# Tuning a nanobody against a halobacterial output domain

The target was a Halobacterial output domain-containing protein from Halorubraceae, possibly a single domain of the full protein.

Target sequence: MSVTATGHAESPSQAVVEAVAEREGVDPTDLTVPLYDAVDPEALDAVVQEALKYDDPSFRIEFRYYGYTISVSADGSVEVSETA

Starting nanobody (VHH): QVQLQESGGGLVQAGGSLRLSCAKSGRLSVILNMGWFRQAPGKEREFVAAISASGGRTNYADSVKGRFTILRDKGMNTAYLQMNSLEPEDTAVYYCAASVLSSLGEEDFQFWGQGTQVTVSS

Predicted starting complex, target first:
Amino acid sequence: MSVTATGHAESPSQAVVEAVAEREGVDPTDLTVPLYDAVDPEALDAVVQEALKYDDPSFRIEFRYYGYTISVSADGSVEVSETA
Amino acid sequence: QVQLQESGGGLVQAGGSLRLSCAKSGRLSVILNMGWFRQAPGKEREFVAAISASGGRTNYADSVKGRFTILRDKGMNTAYLQMNSLEPEDTAVYYCAASVLSSLGEEDFQFWGQGTQVTVSS
Repeated sequence: MSVTATGHAESPSQAVVEAVAEREGVDPTDLTVPLYDAVDPEALDAVVQEALKYDDPSFRIEFRYYGYTISVSADGSVEVSETA
Repeated sequence: QVQLQESGGGLVQAGGSLRLSCAKSGRLSVILNMGWFRQAPGKEREFVAAISASGGRTNYADSVKGRFTILRDKGMNTAYLQMNSLEPEDTAVYYCAASVLSSLGEEDFQFWGQGTQVTVSS
């Protein structure tokens, strides 16, 4: 796993981890299920950042993580909801 | 935007073989999981096969095991579906798909190609 100069601090994948940690009431480092179990973080970051460039309002990535339904939108916003 | 382009479809006689190709175009260089689905007239789209970004994991629908093989070029967003022992019931529009998710399940794909027709005649 390689690290870029700015890739981990404010990326879509980091935003997902932070949003889930907030819902769980814990620090992100205390999450027991790594994001890699659900989604490739580099792939997620790349496709979301590309969608932001093209300003595609219909773009959305939805997946299950940590028992939640996660939705990442073109503007990089992350929505965490209870799985129906 | 992930853009997928299928090729290799066409008309083939029963018992024959056909190889479909799919390539991701556009500026995005990240390597994705890739898969194939198909939809026959009047039927729901069904999963055919998937391969992980690394190429180390595959998943096949029971209906195609032993006859179809999914392959990819290492380190590239290019996937192939080798279809052997084709039967008329394999006639369908075949769609390439791609995913950022870690699993290779039939509901895990977010990006879709336009489809290519495969027709198997008796």

The site combined a helical face of the target (Ala43, Leu44, Ala46, Val47, Glu50), the stretch leading into it (Tyr36 to Asp40), and a neighbouring loop and strand (Phe59, Ile61, Phe63). The nanobody's CDR1 met the helix through Leu28 and Val30, while CDR3 reached across the site with Val100, Leu101, Ser102, Gln110 and Phe111. Numbering is sequential along each chain, with no antibody scheme. Every residue named from 36 to 64 is the target's, and all others are the nanobody's.

All structures and changes in binding described here were computed, not measured. Each round introduced mutations into the template, the best design up to that point, and was compared with it.

## Round 1: L101V

Predicted engagement of the target by the L101V variant waned sharply. Leu101 in CDR3 had rested against the target's Val39 and Phe63, whereas valine only grazed them and Ala38. Valine is just as nonpolar but is shorter and branches next to the backbone, so it probably lacked the reach to fill this hydrophobic patch.

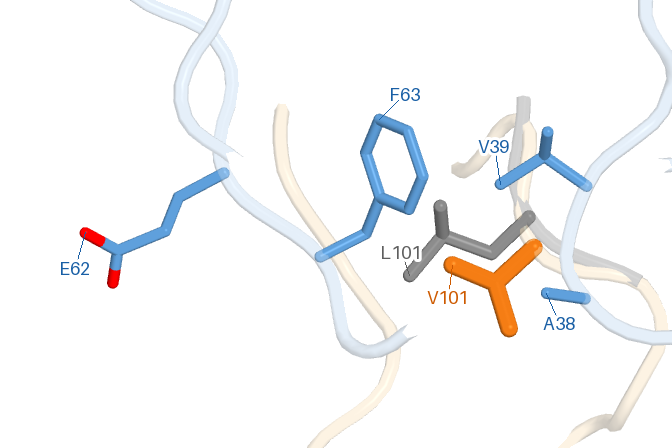
L101V beside target Ala38, Val39 and Phe63, with the old side chain in gray, the new one in orange and target residues in blue. Throughout, dashed lines are the polar contacts of just the one model drawn; the text counts only contacts that most of the models share.

## Round 2: V100Y

When it came to V100Y, modelled binding got much worse. Val100 in CDR3 had nestled among the target's Val39, Ala43, Leu44 and Val47, with a main-chain hydrogen bond to Asp40. The tyrosine variant could not be placed reliably on the target. A plausible reading is that the ring was too large for so snug a hollow.

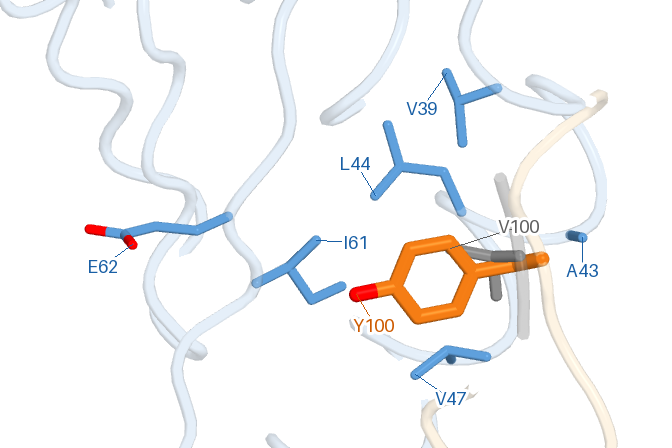
V100Y among target Val39, Ala43, Leu44, Val47 and Ile61.

## Round 3: L28G/F111W

The L28G/F111W change was predicted to hurt binding badly. Leu28 in CDR1 had covered the target's Ala46, Val47 and Glu50, and Phe111 in CDR3 had lain against Val47, Phe59 and Ile61. No dependable complex emerged. Glycine removes a side chain and tryptophan enlarges one, and either could have upset the fit around Val47.

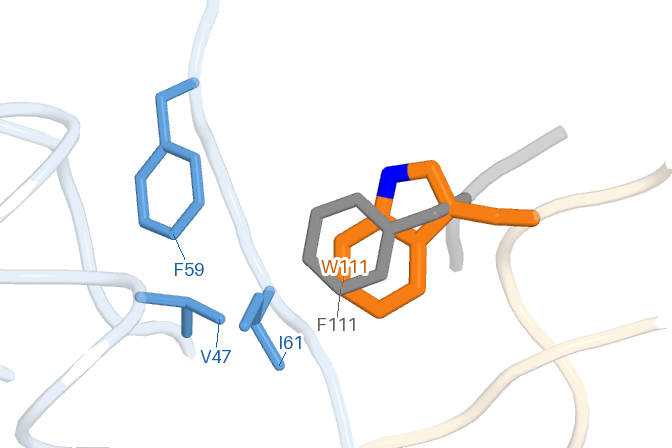
F111W near target Val47, Phe59 and Ile61.

## Round 4: L28K

Computed engagement fell steeply with L28K. Lysine might seem a natural partner for the target's Glu50, but the variant found no convincing binding position. Leucine had also covered Ala46 and Val47, and a flexible, charged side chain was probably a poor substitute on that nonpolar surface.

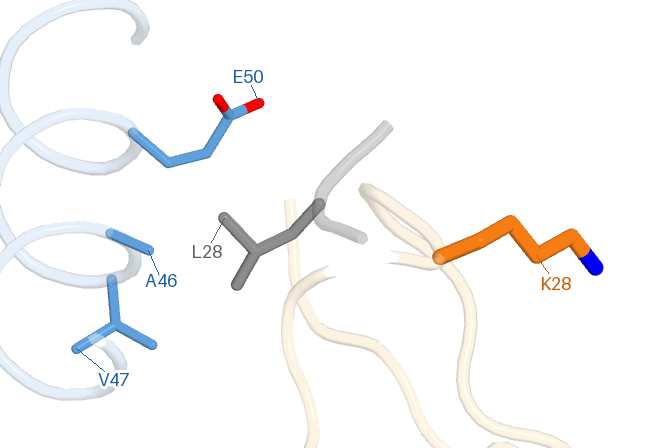
L28K, laid onto the earlier design's pose, near target Ala46, Val47 and Glu50.

## Round 5: L28N

As for L28N, predicted binding got worse. Asn28 hydrogen-bonded to the target's Glu50 but gave up leucine's contacts with Ala46 and Val47. The nanobody's Arg27 gained contacts with Glu50 and Tyr54, and Val100 reached Ile61 as Phe111 left it. The new polar interactions apparently did not repay the lost hydrophobic cover.

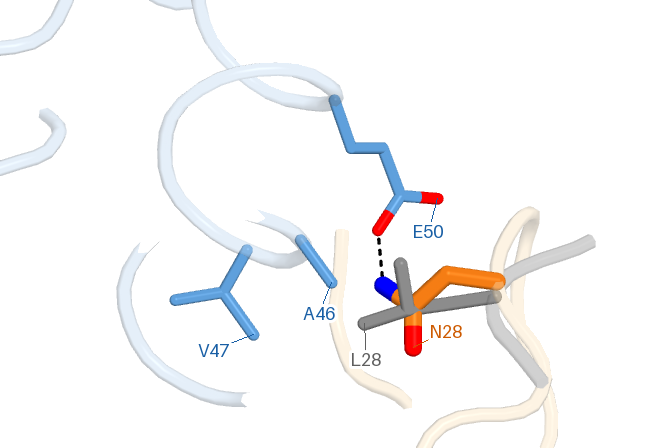
L28N beside target Ala46, Val47 and Glu50.

## Round 6: R27D/L101M

The R27D/L101M change helped binding in the prediction, and this variant became the template. Arg27 in CDR1 had only brushed the target's Glu50 and Tyr54. Asp27 hydrogen-bonded to Glu50 through its backbone, as did the nanobody's Gln1. Met101 kept leucine's partners, Val39 and Phe63, and its long, unbranched side chain may have adapted well to them.

Nearby, Val100 traded the target's Val39 for Ile61, Ser102 shifted its packing from Ala38 to Val39, and Leu28 left Ala46. Neither mutation was tried alone, so the credit could not be divided.

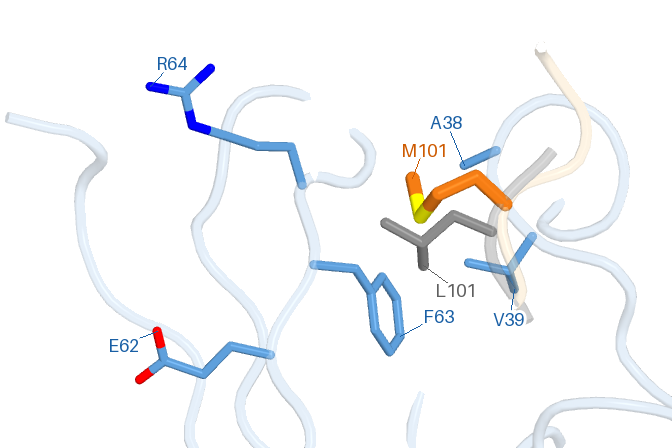
L101M near target Ala38, Val39, Phe63 and Arg64.

## Round 7: V100F/M101K

Engagement by the V100F/M101K variant was predicted to drop heavily, and its position on the target was uncertain. Val100 had sat against the target's Ala43, Val47 and Ile61, and Met101 against Val39 and Phe63. Phenylalanine may have crowded the first patch, while lysine brought a charge to the second. Their separate effects remained unknown.

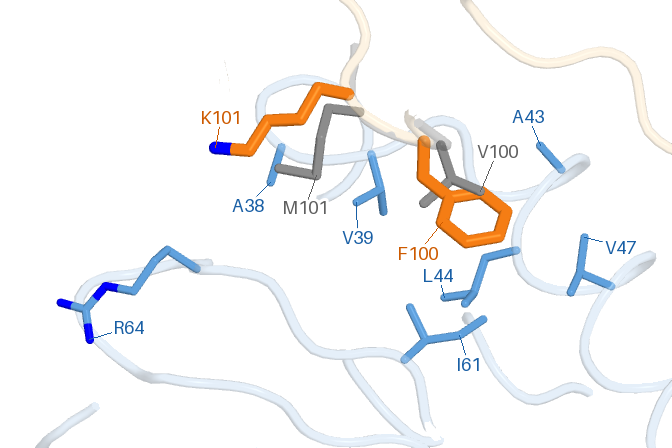
V100F/M101K with target Val39, Ala43, Val47, Ile61 and Arg64.

## Round 8: E107W

With E107W, modelled binding got worse. Glu107 in CDR3 had only skimmed the target's Arg64, and tryptophan made no lasting contact, although the nanobody's Leu32 gained one with Val47. The contacts explained little, but losing a loose attraction between glutamate and arginine may have contributed.

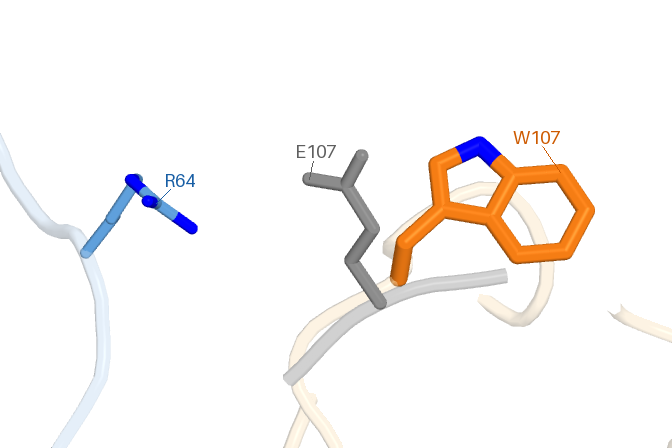
E107W near target Arg64.

## Round 9: V100L/D108S

The V100L/D108S change was computed to hurt binding severely. Leu100 kept the main-chain bond to the target's Asp40 and touched Ala43, Leu44 and Ile61, but lost Val47. Asp108 in CDR3 had lain at the fringe of Phe63 and Arg64, and serine made no stable contact.

Although Leu28 gained the target's Ala46 and Val47, Ser102 lost its hydrogen bonds to the backbone of Val39 and Asp40. The longer leucine may have displaced the loop, though removing the aspartate could also have mattered.

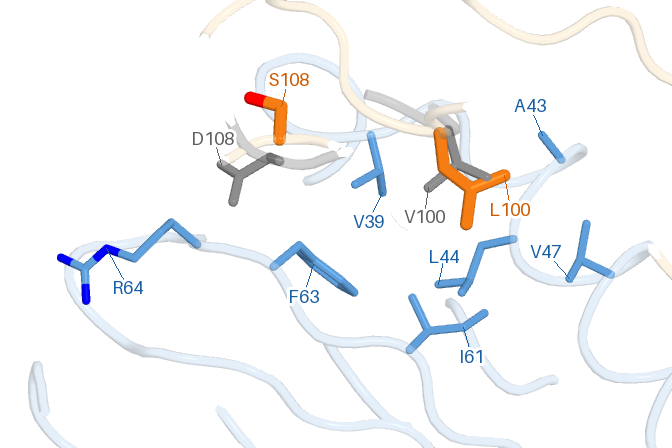
V100L/D108S with target Ala43, Leu44, Val47, Ile61, Phe63 and Arg64.

## Round 10: M101I/F111Y

Predicted engagement waned greatly with M101I/F111Y. Ile101 held the target's Phe63 but lost Val39. Tyr111 kept Val47 and hydrogen-bonded to Glu50, but let go of Ile61. The nanobody's Asp27 lost its bond to Glu50, and Ser102 slid from Val39 and Asp40 toward Ala38. Each new side chain thus touched only one of its predecessor's nonpolar partners, which may have outweighed the added hydrogen bonding.

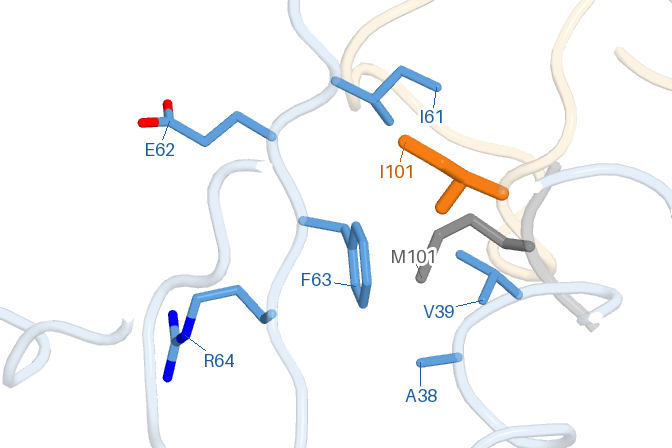
M101I near target Ala38, Val39, Ile61 and Phe63.

## Round 11: Q110E

When it came to Q110E, predicted binding got far worse. Gln110 in CDR3 had leaned on the target's Ile61 and hydrogen-bonded to the backbone of Glu62. Glutamate scarcely reached Ile61 and lost that bond. The nanobody's Gln1 and Asp27 also released Glu50, though Leu28 made more contact with the helix. Glutamate has nearly the shape of glutamine, so the likely problems were its missing hydrogen-bond donor and its negative charge beside Glu62.

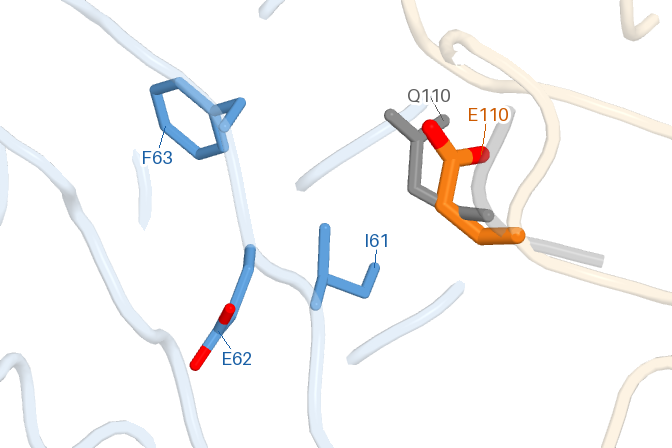
Q110E beside target Ile61, Glu62 and Phe63.

## Round 12: M101G/S102K

The M101G/S102K change greatly hurt modelled binding. Gly101 lost the target's Phe63 and came only marginally near Ala38 and Val39. Ser102 had hydrogen-bonded along the backbone from Tyr36 to Asp40, and Lys102 lay along that whole stretch, retaining bonds to Tyr36 and Ala38. The emptied hydrophobic patch was a likely cause, but this round alone could not separate the mutations.

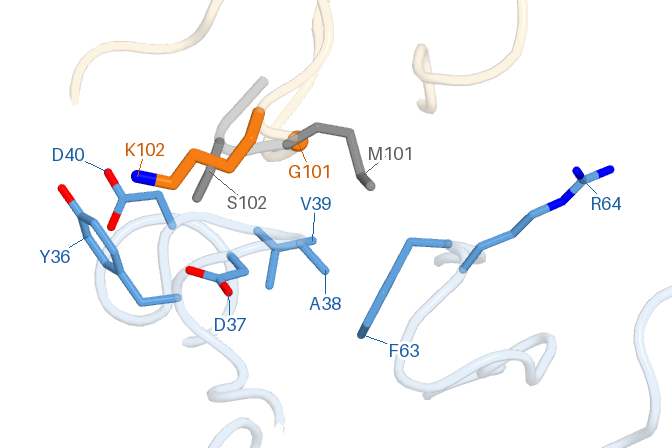
M101G/S102K with target Tyr36 to Asp40 and Phe63.

## Round 13: Q110L

Engagement by the Q110L variant was computed to weaken drastically, with no trustworthy placement on the target. Leucine could in principle suit the target's Ile61, but its side chain cannot hydrogen-bond to the backbone of Glu62. Together with Q110E, this suggested that glutamine's neutral amide was the useful feature.

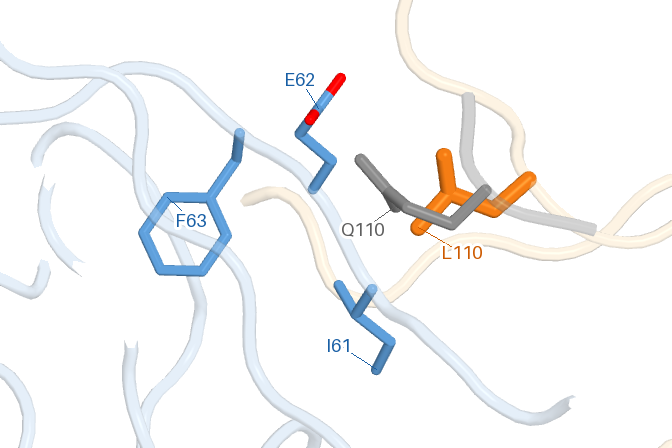
Q110L near target Ile61, Glu62 and Phe63.

## Round 14: M101I/F111S

For M101I/F111S, predicted binding got much worse, and the complex could not be modelled with confidence. Met101 had spanned the target's Val39 and Phe63, and Phe111 had spanned Val47 and Ile61. Isoleucine branches early and serine is small and polar, so both contacts may have suffered.

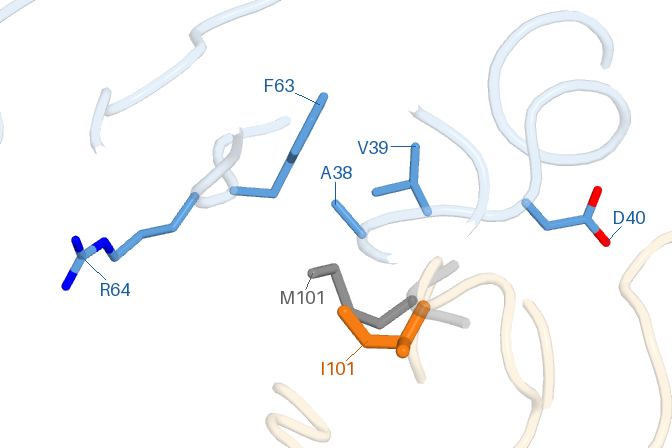
M101I near target Ala38, Val39, Asp40 and Phe63.

## Round 15: F111I

The F111I change was predicted to hurt binding. Ile111 retained the target's Val47 but no longer reached Ile61. The nanobody's Val2, Leu28 and Leu32 picked up contacts on the helix, while Gln1 lost its bond to Glu50. Hydrophobicity alone seemed insufficient here: phenylalanine's ring probably had the right length to bridge helix and strand.

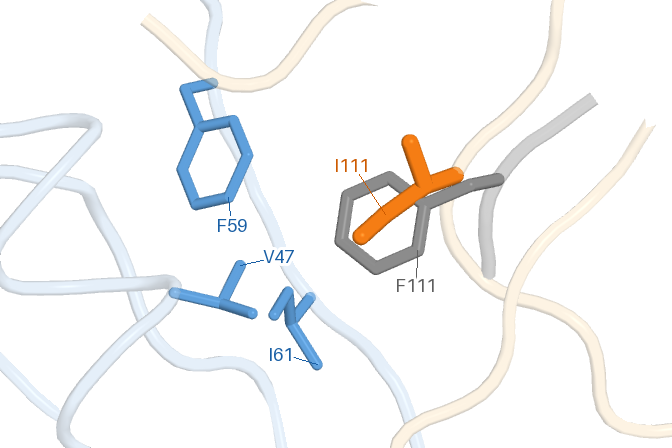
F111I beside target Val47, Phe59 and Ile61.

## Round 16: S102K

Predicted engagement intensified with S102K, and the variant became the new template. Lys102 gave up serine's hydrogen bonds to the target's Val39 and Asp40, but kept those to the backbone of Tyr36 and Ala38 and lay against every residue from Tyr36 to Asp40. The nanobody's Val2 also gained Val47, and Leu28 gained Ala46 and Val47.

The long side chain covered more surface, and its positive charge probably suited Asp37 and Asp40, although no salt bridge was seen. Because round 12 had used the same template, this result also traced that round's loss to M101G.

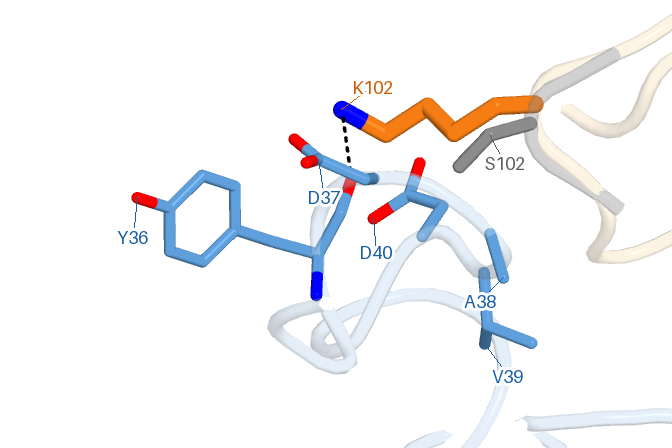
S102K along target Tyr36, Asp37, Ala38, Val39 and Asp40.

## Round 17: M101F/K102L

As for M101F/K102L, computed binding got far worse, and no reliable arrangement was found. Phenylalanine put a rigid ring where methionine had fitted against the target's Val39 and Phe63. Leucine removed lysine's charge and side-chain hydrogen bonding from the acidic stretch between Tyr36 and Asp40. Either could have been responsible.

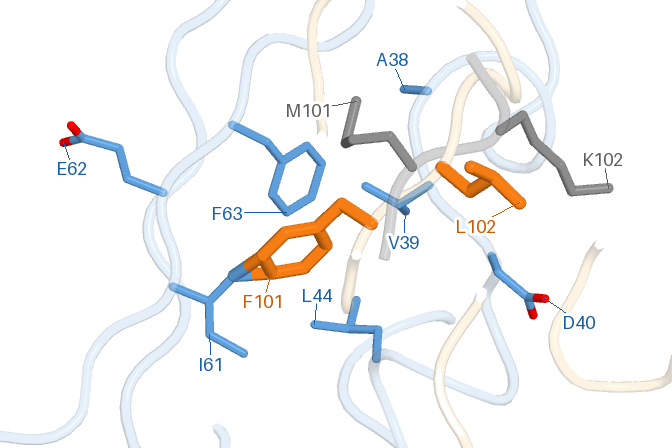
M101F/K102L with target Ala38, Val39, Asp40, Ile61 and Phe63.

## Round 18: V100Y

The V100Y change, made this time in the template carrying Lys102, hurt predicted binding severely. Valine had been enclosed by the target's Ala43, Leu44, Val47 and Ile61, and tyrosine again left the binding position unresolved. The same result in two backgrounds strengthened the inference that space here was limited.

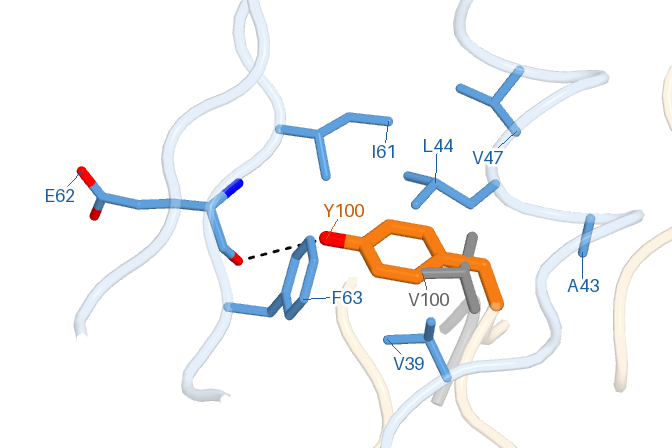
V100Y among target Ala43, Leu44, Val47, Ile61 and Phe63.

## Round 19: L28H/M101E

Modelled engagement by the L28H/M101E variant waned steeply. His28 kept no consistent hold on the target's Ala46, Val47 or Glu50, and Glu101 retained Phe63 but lost Val39. Val100 shifted toward Val39 and away from Leu44 and Val47. Both mutations put polar groups against largely nonpolar surfaces, so both may have contributed.

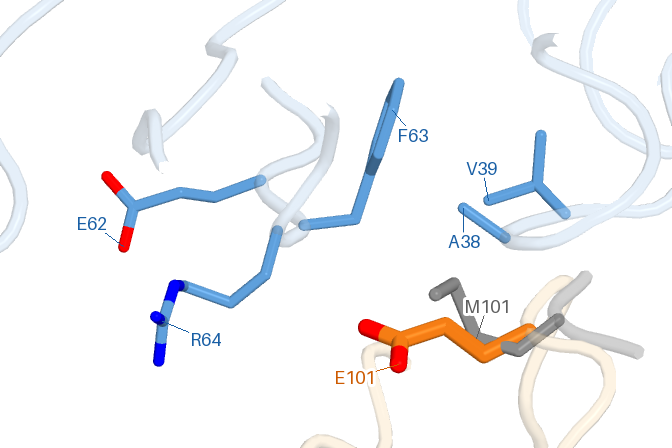
M101E near target Ala38, Val39, Glu62 and Phe63.

## The resulting design: R27D/L101M/S102K

The best design came from round 16. It was predicted to bind far better than the starting nanobody, and its interface was modelled with confidence.

Final sequence: QVQLQESGGGLVQAGGSLRLSCAKSGDLSVILNMGWFRQAPGKEREFVAAISASGGRTNYADSVKGRFTILRDKGMNTAYLQMNSLEPEDTAVYYCAASVMKSLGEEDFQFWGQGTQVTVSS

CDR3 and CDR1 supplied most of the contacts. The framework added Val2 against the target's Val47, along with a backbone hydrogen bond from Gln1 and a salt bridge from Lys24, both to Glu50. Asp27 was not among the final contacts, so its contribution remained unclear.

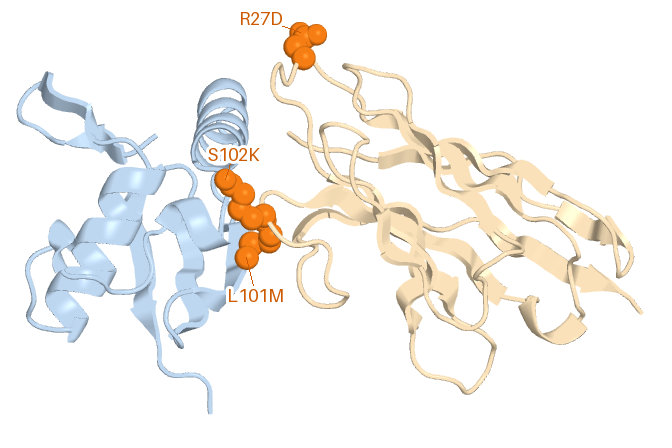
The final complex, with the target in pale blue, the nanobody in pale orange and side chains that differ from the start as orange spheres.

## What this target wants from a binder

The predictions favored closely fitted hydrophobic side chains across the target's helix and strand. Position 100 did best with a compact valine against Ala43, Leu44, Val47 and Ile61, with its main chain bonded to Asp40. Position 101 suited methionine or leucine, long enough to span Val39 and Phe63. Phenylalanine at 111 bridged Val47, Phe59 and Ile61, while leucine at 28, alongside Val30, covered the helix around Ala46.

At the edges, the predictions favored particular polar groups: lysine at 102 along the acidic stretch from Tyr36 to Asp40, glutamine at 110 beside Ile61 and Glu62, and glutamate over tryptophan at 107 near Arg64.

They argued against larger side chains at 100, short or early-branching ones at 101, polar replacements at 28, and either a negative charge or a purely nonpolar side chain at 110. Variants that gained a side-chain hydrogen bond to Glu50 while giving up hydrophobic contact were predicted to bind less well.